# Side-chain swaps in a minibinder against a putative zinc protease

Our target was a putative ATP-dependent zinc protease domain-containing protein from Bacteroidota.

Target sequence: MKKKKAKIIIGSTDVVDLPELELENIPCKIDTGAYTSALHCTRVRIIEKDDQTYLSFRLYDPKFGIHNKKEYRFKDFKEKRVRSSNGEVDYRYTITTTVVLFDQKIKTAFTLSFREKMKYPILLGKRLLKNHFIVDVSQDDLNLKQKNKK

Starting binder: MSELDRLIARLLRRRFGIRIRRPRRARVRLPRNRVLEVHRNGNQVFLDVKEKPPGAKSVEDWNVIMDFDLSLTKDSLEFDGEDSEEALRRALR

Structure prediction before any mutation:
């Protein structure tokens, strides 16, 4: 039987840091309807260099204060073939990276997706929330408020 | 080759004269010793215009001097962000 740590209260929306992706105070939505977290990005593609395969993507989105056009490359990623409703084969890509919330460093998976009319660039799913957080939908910005007290 | 691949290849050819069979990953020679690399992921199409720097051994090390992002909406390719059809046409010349 696994001992449980005390869980932290998180609201329905907040800000989050992804330090390996140079993201700080990025808006996020807590999405208890999703298991895997999602990260909005563009130019998601496979590249080959020096007999190595990398997943490449760009985070540029001035709407959320991300002004650099750097393409990030991950050697460790997952590719899953997904059949769409029209019978076409699409590919879904997932990376694992570190999230900072309430001074907690948590490694979790992010599915990389592009959505033109996205309100939140980051959705935090149950995989991240499990064993760490209790969601209070009546509150917002609890992590942001904690960060502002320091 | 999927129906999506055929549609996108047809749209690239019809609108821009880009002749490829497999838009998932393709490479086309351009004037002045440049290359256009084409990548598709779902309904998104990424175009990179590359130029060889001195000493480069392979095209993956070439410099991207312009890039363009397009999305398939219904049966039309639309540019994402600030990119434009005129800018792409100039880059292809």

Every structure and binding outcome here came from prediction, not from measurement.

## 1. Gln44Met

Think of our first swap, Gln44Met, as a large downgrade to predicted binding. The binder's Gln44 had rested against the target's Phe114, and with methionine the complex could not be placed reliably. Methionine usually suits an aromatic neighbour, so that contact alone did not explain the loss.

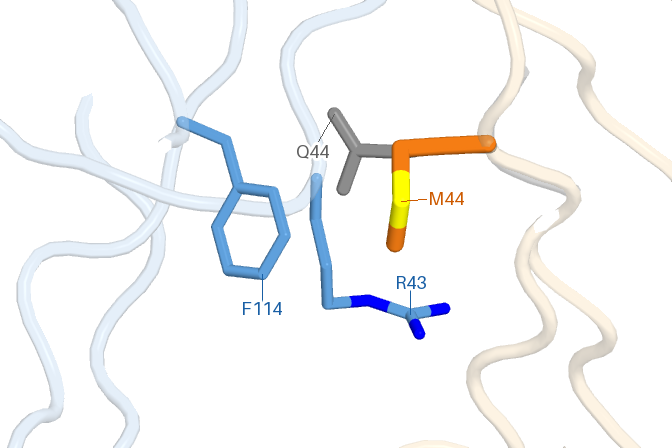
Gln44Met beside target Arg43 and Phe114, with the old side chain gray, the new one orange and target residues blue. Dashes in these pictures mark polar contacts in a single prediction; only those that persist from model to model count as bonds in the text.

## 2. Asp69Leu

The Asp69Leu candidate lost much of its predicted strength against the best design so far. Asp69 had formed a salt bridge with the target's Arg43. Leucine offers that arginine no opposite charge, which may be why no convincing pose emerged.

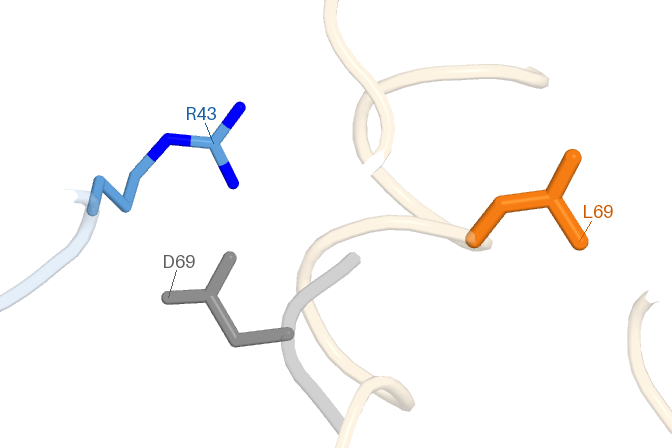
Asp69Leu, laid onto the earlier design's pose, with target Arg43.

## 3. Arg24Glu and Asp61Met

Upon Arg24Glu and Asp61Met, the complex was predicted to form far less readily, and its geometry became uncertain. In the binder's loops, Arg24 had paired with target Glu79 and leaned on Tyr91, while Asp61 had paired with target Lys49. One charge was reversed and the other erased, so either could have been responsible.

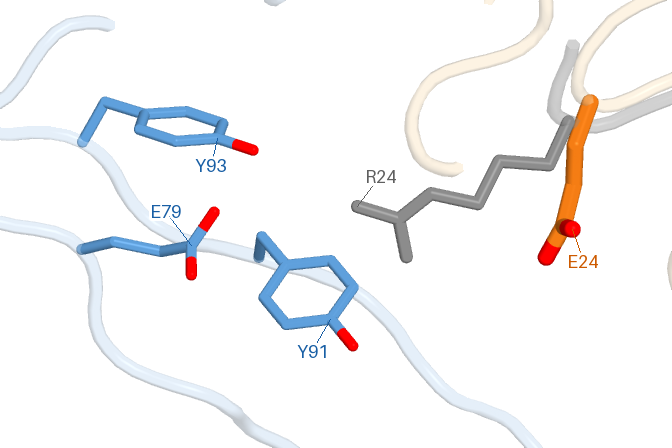
Arg24Glu with target Glu79, Tyr91 and Tyr93.

## 4. Phe46His

With Phe46His, the predicted interface was far worse, with no dependable pose. Phe46, on the binder's third strand, had lain against target Arg43. A phenyl ring makes a good resting surface for arginine, and the smaller, more polar histidine was perhaps a poor substitute.

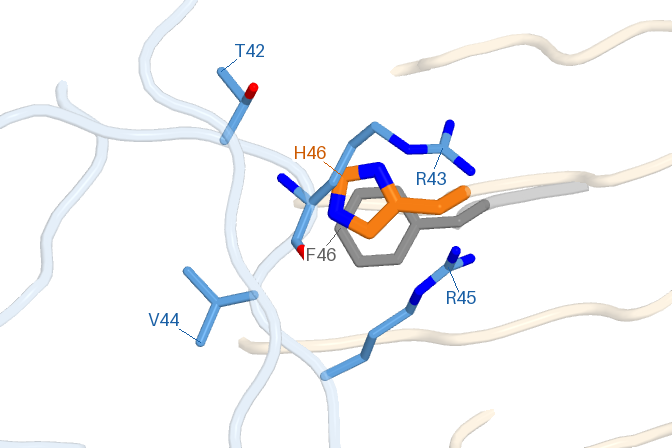
Phe46His with target Thr42, Arg43, Val44 and Arg45.

## 5. Asp48His

Think of Asp48His as a steep downgrade in modelled binding. Further along that strand, Asp48 had bridged the target's Arg43 and Arg45. Histidine is mostly uncharged, and losing an acid shared by both arginines plausibly left the docking unresolved.

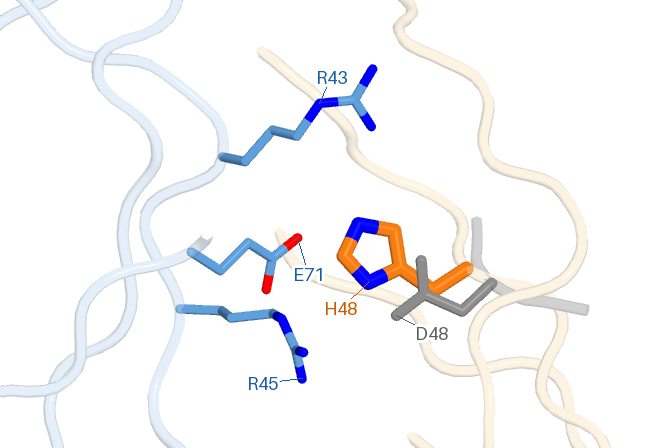
Asp48His with target Arg43, Arg45 and Glu71.

## 6. Phe46Asp

The interaction made by Phe46Asp was predicted to lose strength. You might expect an acid to suit target Arg43, yet no trustworthy arrangement appeared. Taken with the histidine result, this suggested that the position needed the ring's nonpolar surface more than a charge.

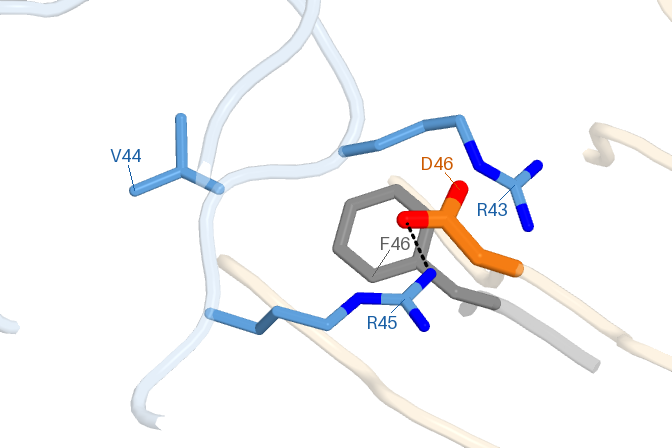
Phe46Asp with target Arg43, Val44 and Arg45.

## 7. Glu60Phe and Asp80Glu

Upon Glu60Phe and Asp80Glu, the modelled complex formed less readily. The binder's Glu60 had touched target Lys49, and its Asp80 had sat near the like-charged target Glu116. The first swap removed an acid beside a lysine and the second kept a possible repulsion, but without a firm pose we could not apportion blame.

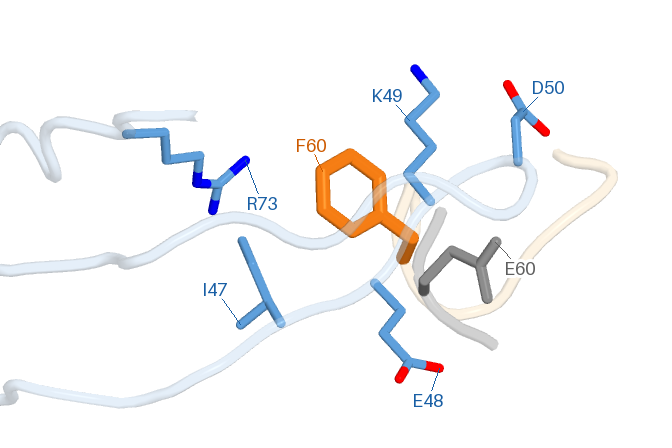
Glu60Phe with target Ile47, Glu48, Lys49, Asp50 and Arg73.

## 8. Arg25Leu

For Arg25Leu, the predicted interface was worse, and the binder's placement was doubtful. Arg25, on its first strand, had only grazed target Glu48. So faint a contact did not readily account for the result.

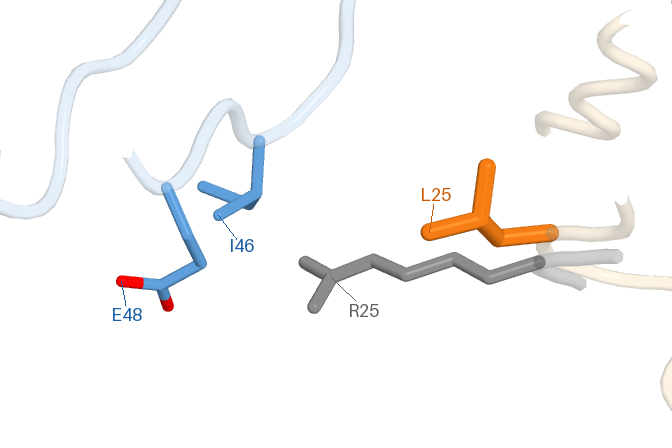
Arg25Leu with target Ile46 and Glu48.

## 9. Asp67Gly

Think of Asp67Gly as a downgrade to expected binding. Asp67, on the binder's fourth strand, had lain against target Arg43 and paired with Arg58, despite the nearby acid Glu71. Glycine removes that side chain and tends to loosen strands, and either effect could explain why the pose became unclear.

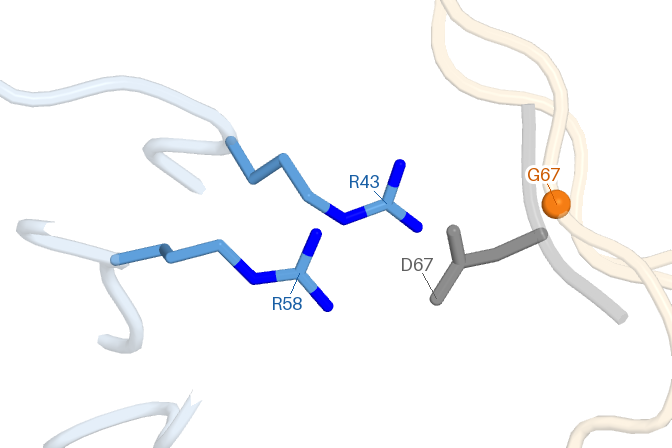
Asp67Gly with target Arg43 and Arg58.

## 10. Leu4Phe

The Leu4Phe candidate kept about the same predicted strength. In the binder's first helix, both residues touched target Glu88 and made a backbone hydrogen bond to it. Such a bond needs no particular side chain, which may explain the tolerance. We were still on the starting design.

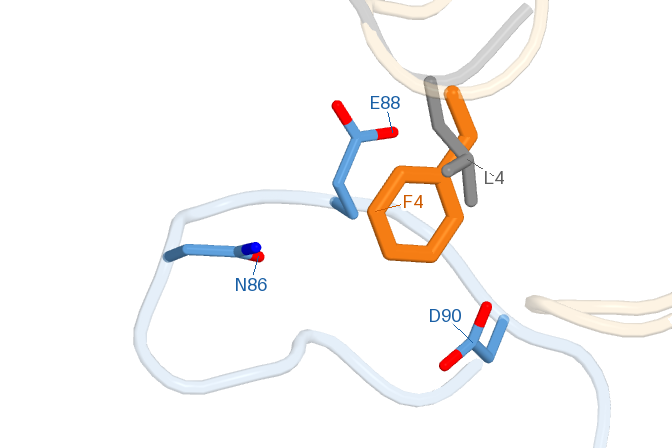
Leu4Phe with target Asn86, Glu88 and Asp90.

## 11. Val64Lys

Upon Val64Lys, the complex was predicted to form more readily. Val64, on the binder's fourth strand, had made no lasting contact, whereas lysine reached target Glu71 to form a salt bridge. That apparently outweighed its closeness to the target's positive Arg43, Arg45 and Arg58. This candidate became the best design so far.

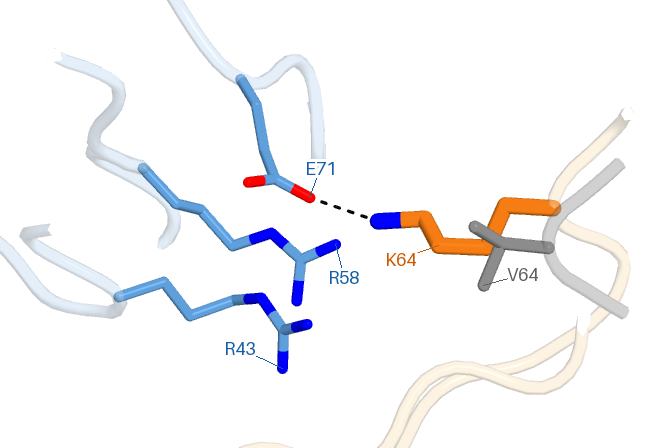
Val64Lys with target Arg43, Arg58 and Glu71.

## 12. Phe46Arg and Leu47Tyr

With Phe46Arg and Leu47Tyr, the predicted interface was far worse, and no credible pose remained. Phe46 had supported target Arg43, which Leu47 had merely brushed. Replacing the ring with a like charge was a plausible cause, consistent with the earlier swaps there, though the tyrosine may have contributed.

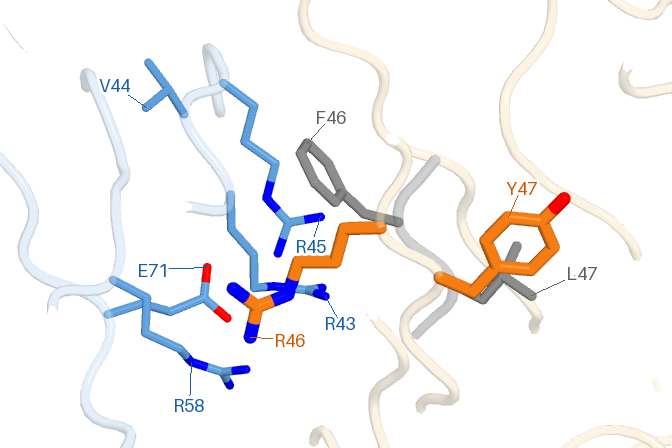
Phe46Arg and Leu47Tyr, laid onto the earlier design's pose, with target Arg43, Val44, Arg45, Arg58 and Glu71.

## 13. His39Gln

Think of His39Gln as roughly neutral for predicted binding. His39, on the binder's second strand, had rested on target Arg45 and hydrogen-bonded to it. Glutamine kept the packing but bonded to the backbone of target Ile46 instead, while the binder's Phe46 gained contact with Arg45. It looked like an even trade, and histidine stayed.

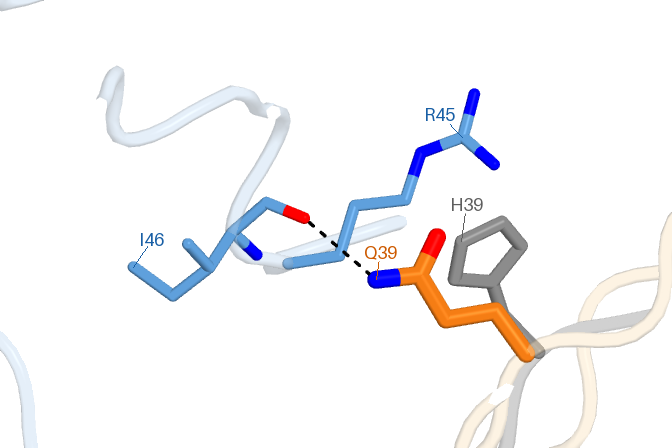
His39Gln with target Arg45 and Ile46.

## 14. Arg24Phe and Gln44Tyr

The candidate carrying Arg24Phe and Gln44Tyr was computed to bind far more weakly than the best design so far. Arg24 had lain against target Tyr91, and Gln44 against target Phe114. Offering rings to those rings sounded reasonable, but yielded no reliable complex, and we could not separate the two effects.

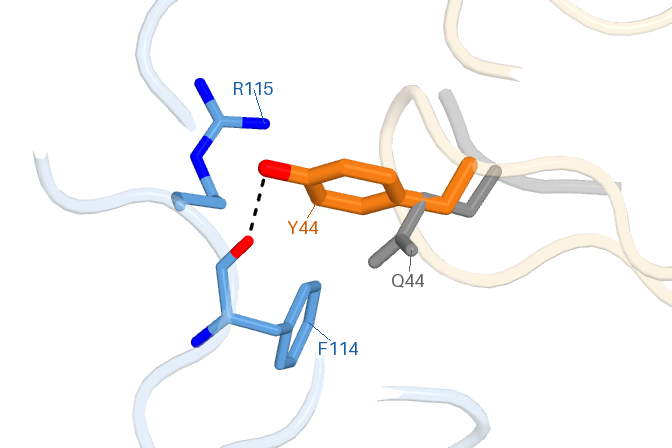
Gln44Tyr with target Phe114 and Arg115.

## 15. His39Phe

Upon His39Phe, the modelled complex formed more readily, and this swap was carried forward. Phenylalanine gave up histidine's hydrogen bond to target Arg45 but lay against both Arg43 and Arg45. The pose also shifted: the binder's Arg24 gained salt bridges to target Glu88 and Asp90 and a hydrogen bond to the Val89 backbone, while its Asp69 stopped packing against Arg43. The benefit may have come from the ring, the shift or both.

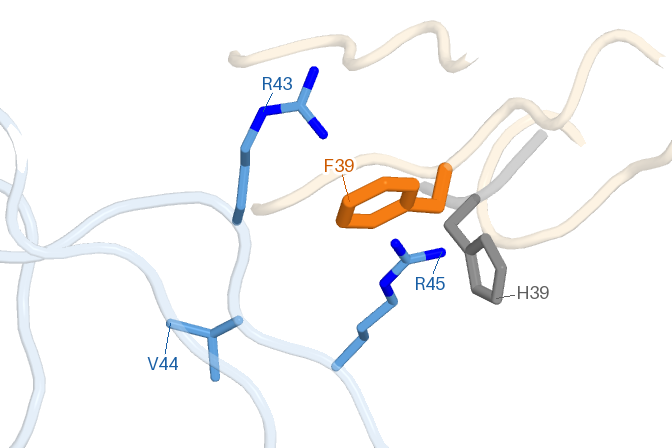
His39Phe with target Arg43, Val44 and Arg45.

## 16. Lys64Ser

For Lys64Ser, the predicted interface was far worse than that of the best design so far, and the docking was uncertain. Serine would relieve the repulsion from target Arg43 and Arg58, but it is short and uncharged and cannot replace the salt bridge to Glu71. As with valine, the comparison pointed to that bridge mattering.

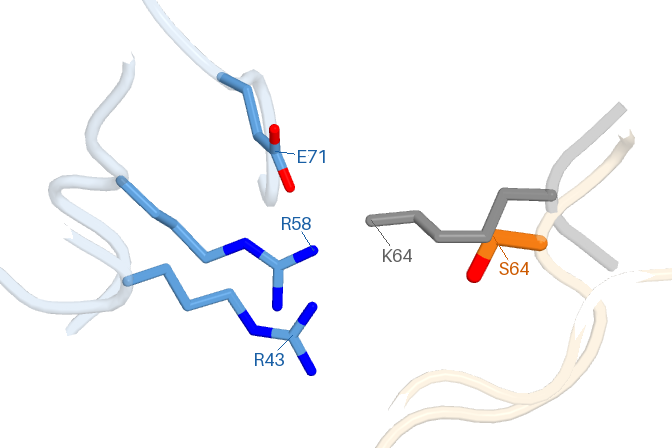
Lys64Ser with target Arg43, Arg58 and Glu71.

## 17. Gly42Glu and Asp67Glu

Think of Gly42Glu with Asp67Glu as an upgrade to predicted binding, and both were kept. The binder's loop residue Gly42 had had no stable partner, while glutamate there rested on target Phe114, albeit near the like-charged Asp90. Glu67 still touched target Arg43, paired with Arg58 and sat near Glu71, but lacked aspartate's salt bridge to Arg43.

Elsewhere, the binder's Arg24 and Arg40 lost salt bridges to target Glu88, and its Phe46 lost contact with target Thr42. The new packing may have compensated, but neither swap was tried alone.

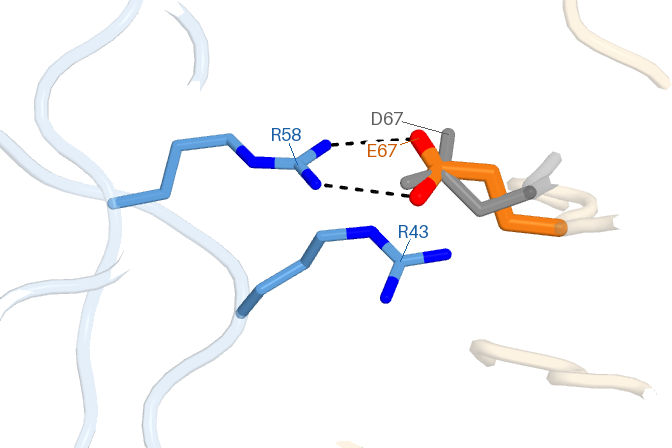
Asp67Glu with target Arg43 and Arg58.

## What the predictions favored

The best design overall combined His39Phe, Gly42Glu, Val64Lys and Asp67Glu. It was predicted to bind far better than the start, with a confidently modelled interface.

Final binder: MSELDRLIARLLRRRFGIRIRRPRRARVRLPRNRVLEVFRNENQVFLDVKEKPPGAKSVEDWNKIMEFDLSLTKDSLEFDGEDSEEALRRALR

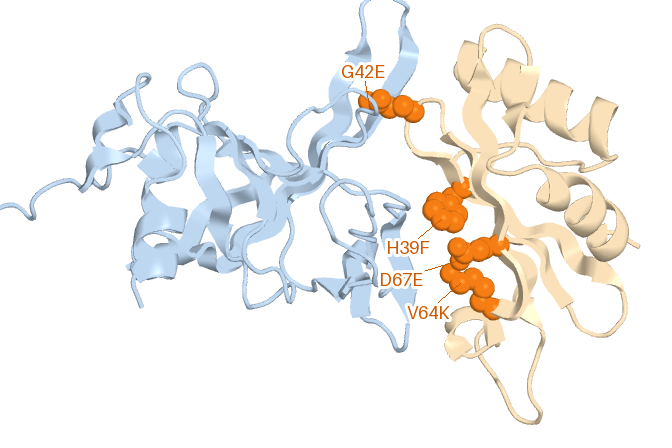
The final complex, with the target pale blue, the binder pale orange and side chains differing from the start as orange spheres.

So what did this target want? At its Arg43, Arg45 and Arg58, the predictions favored rings and acids together: phenylalanines at binder positions 39 and 46, and carboxylates at 48, 67 and 69. They also favored lysine at binder position 64 to reach target Glu71, even among those positive charges.

Around this centre, the binder's Asn41 bonded to the backbone of target Arg43 and Val44, its Glu42 rested on Phe114, and its Asp61 paired with Lys49. Binder Arg24 engaged target Val89, Asp90 and Tyr91, and the binder's N-terminus held Glu88. These contacts had no isolated test, apart from position 4, which accepted either leucine or phenylalanine.

The predictions argued against removing the acids that faced the arginines, putting polar or charged residues in place of Phe46, or trading Lys64 for a short, neutral side chain. They also disfavored the hydrophobic replacements tried for the binder's Gln44 and Arg25, though the contacts left the reasons open.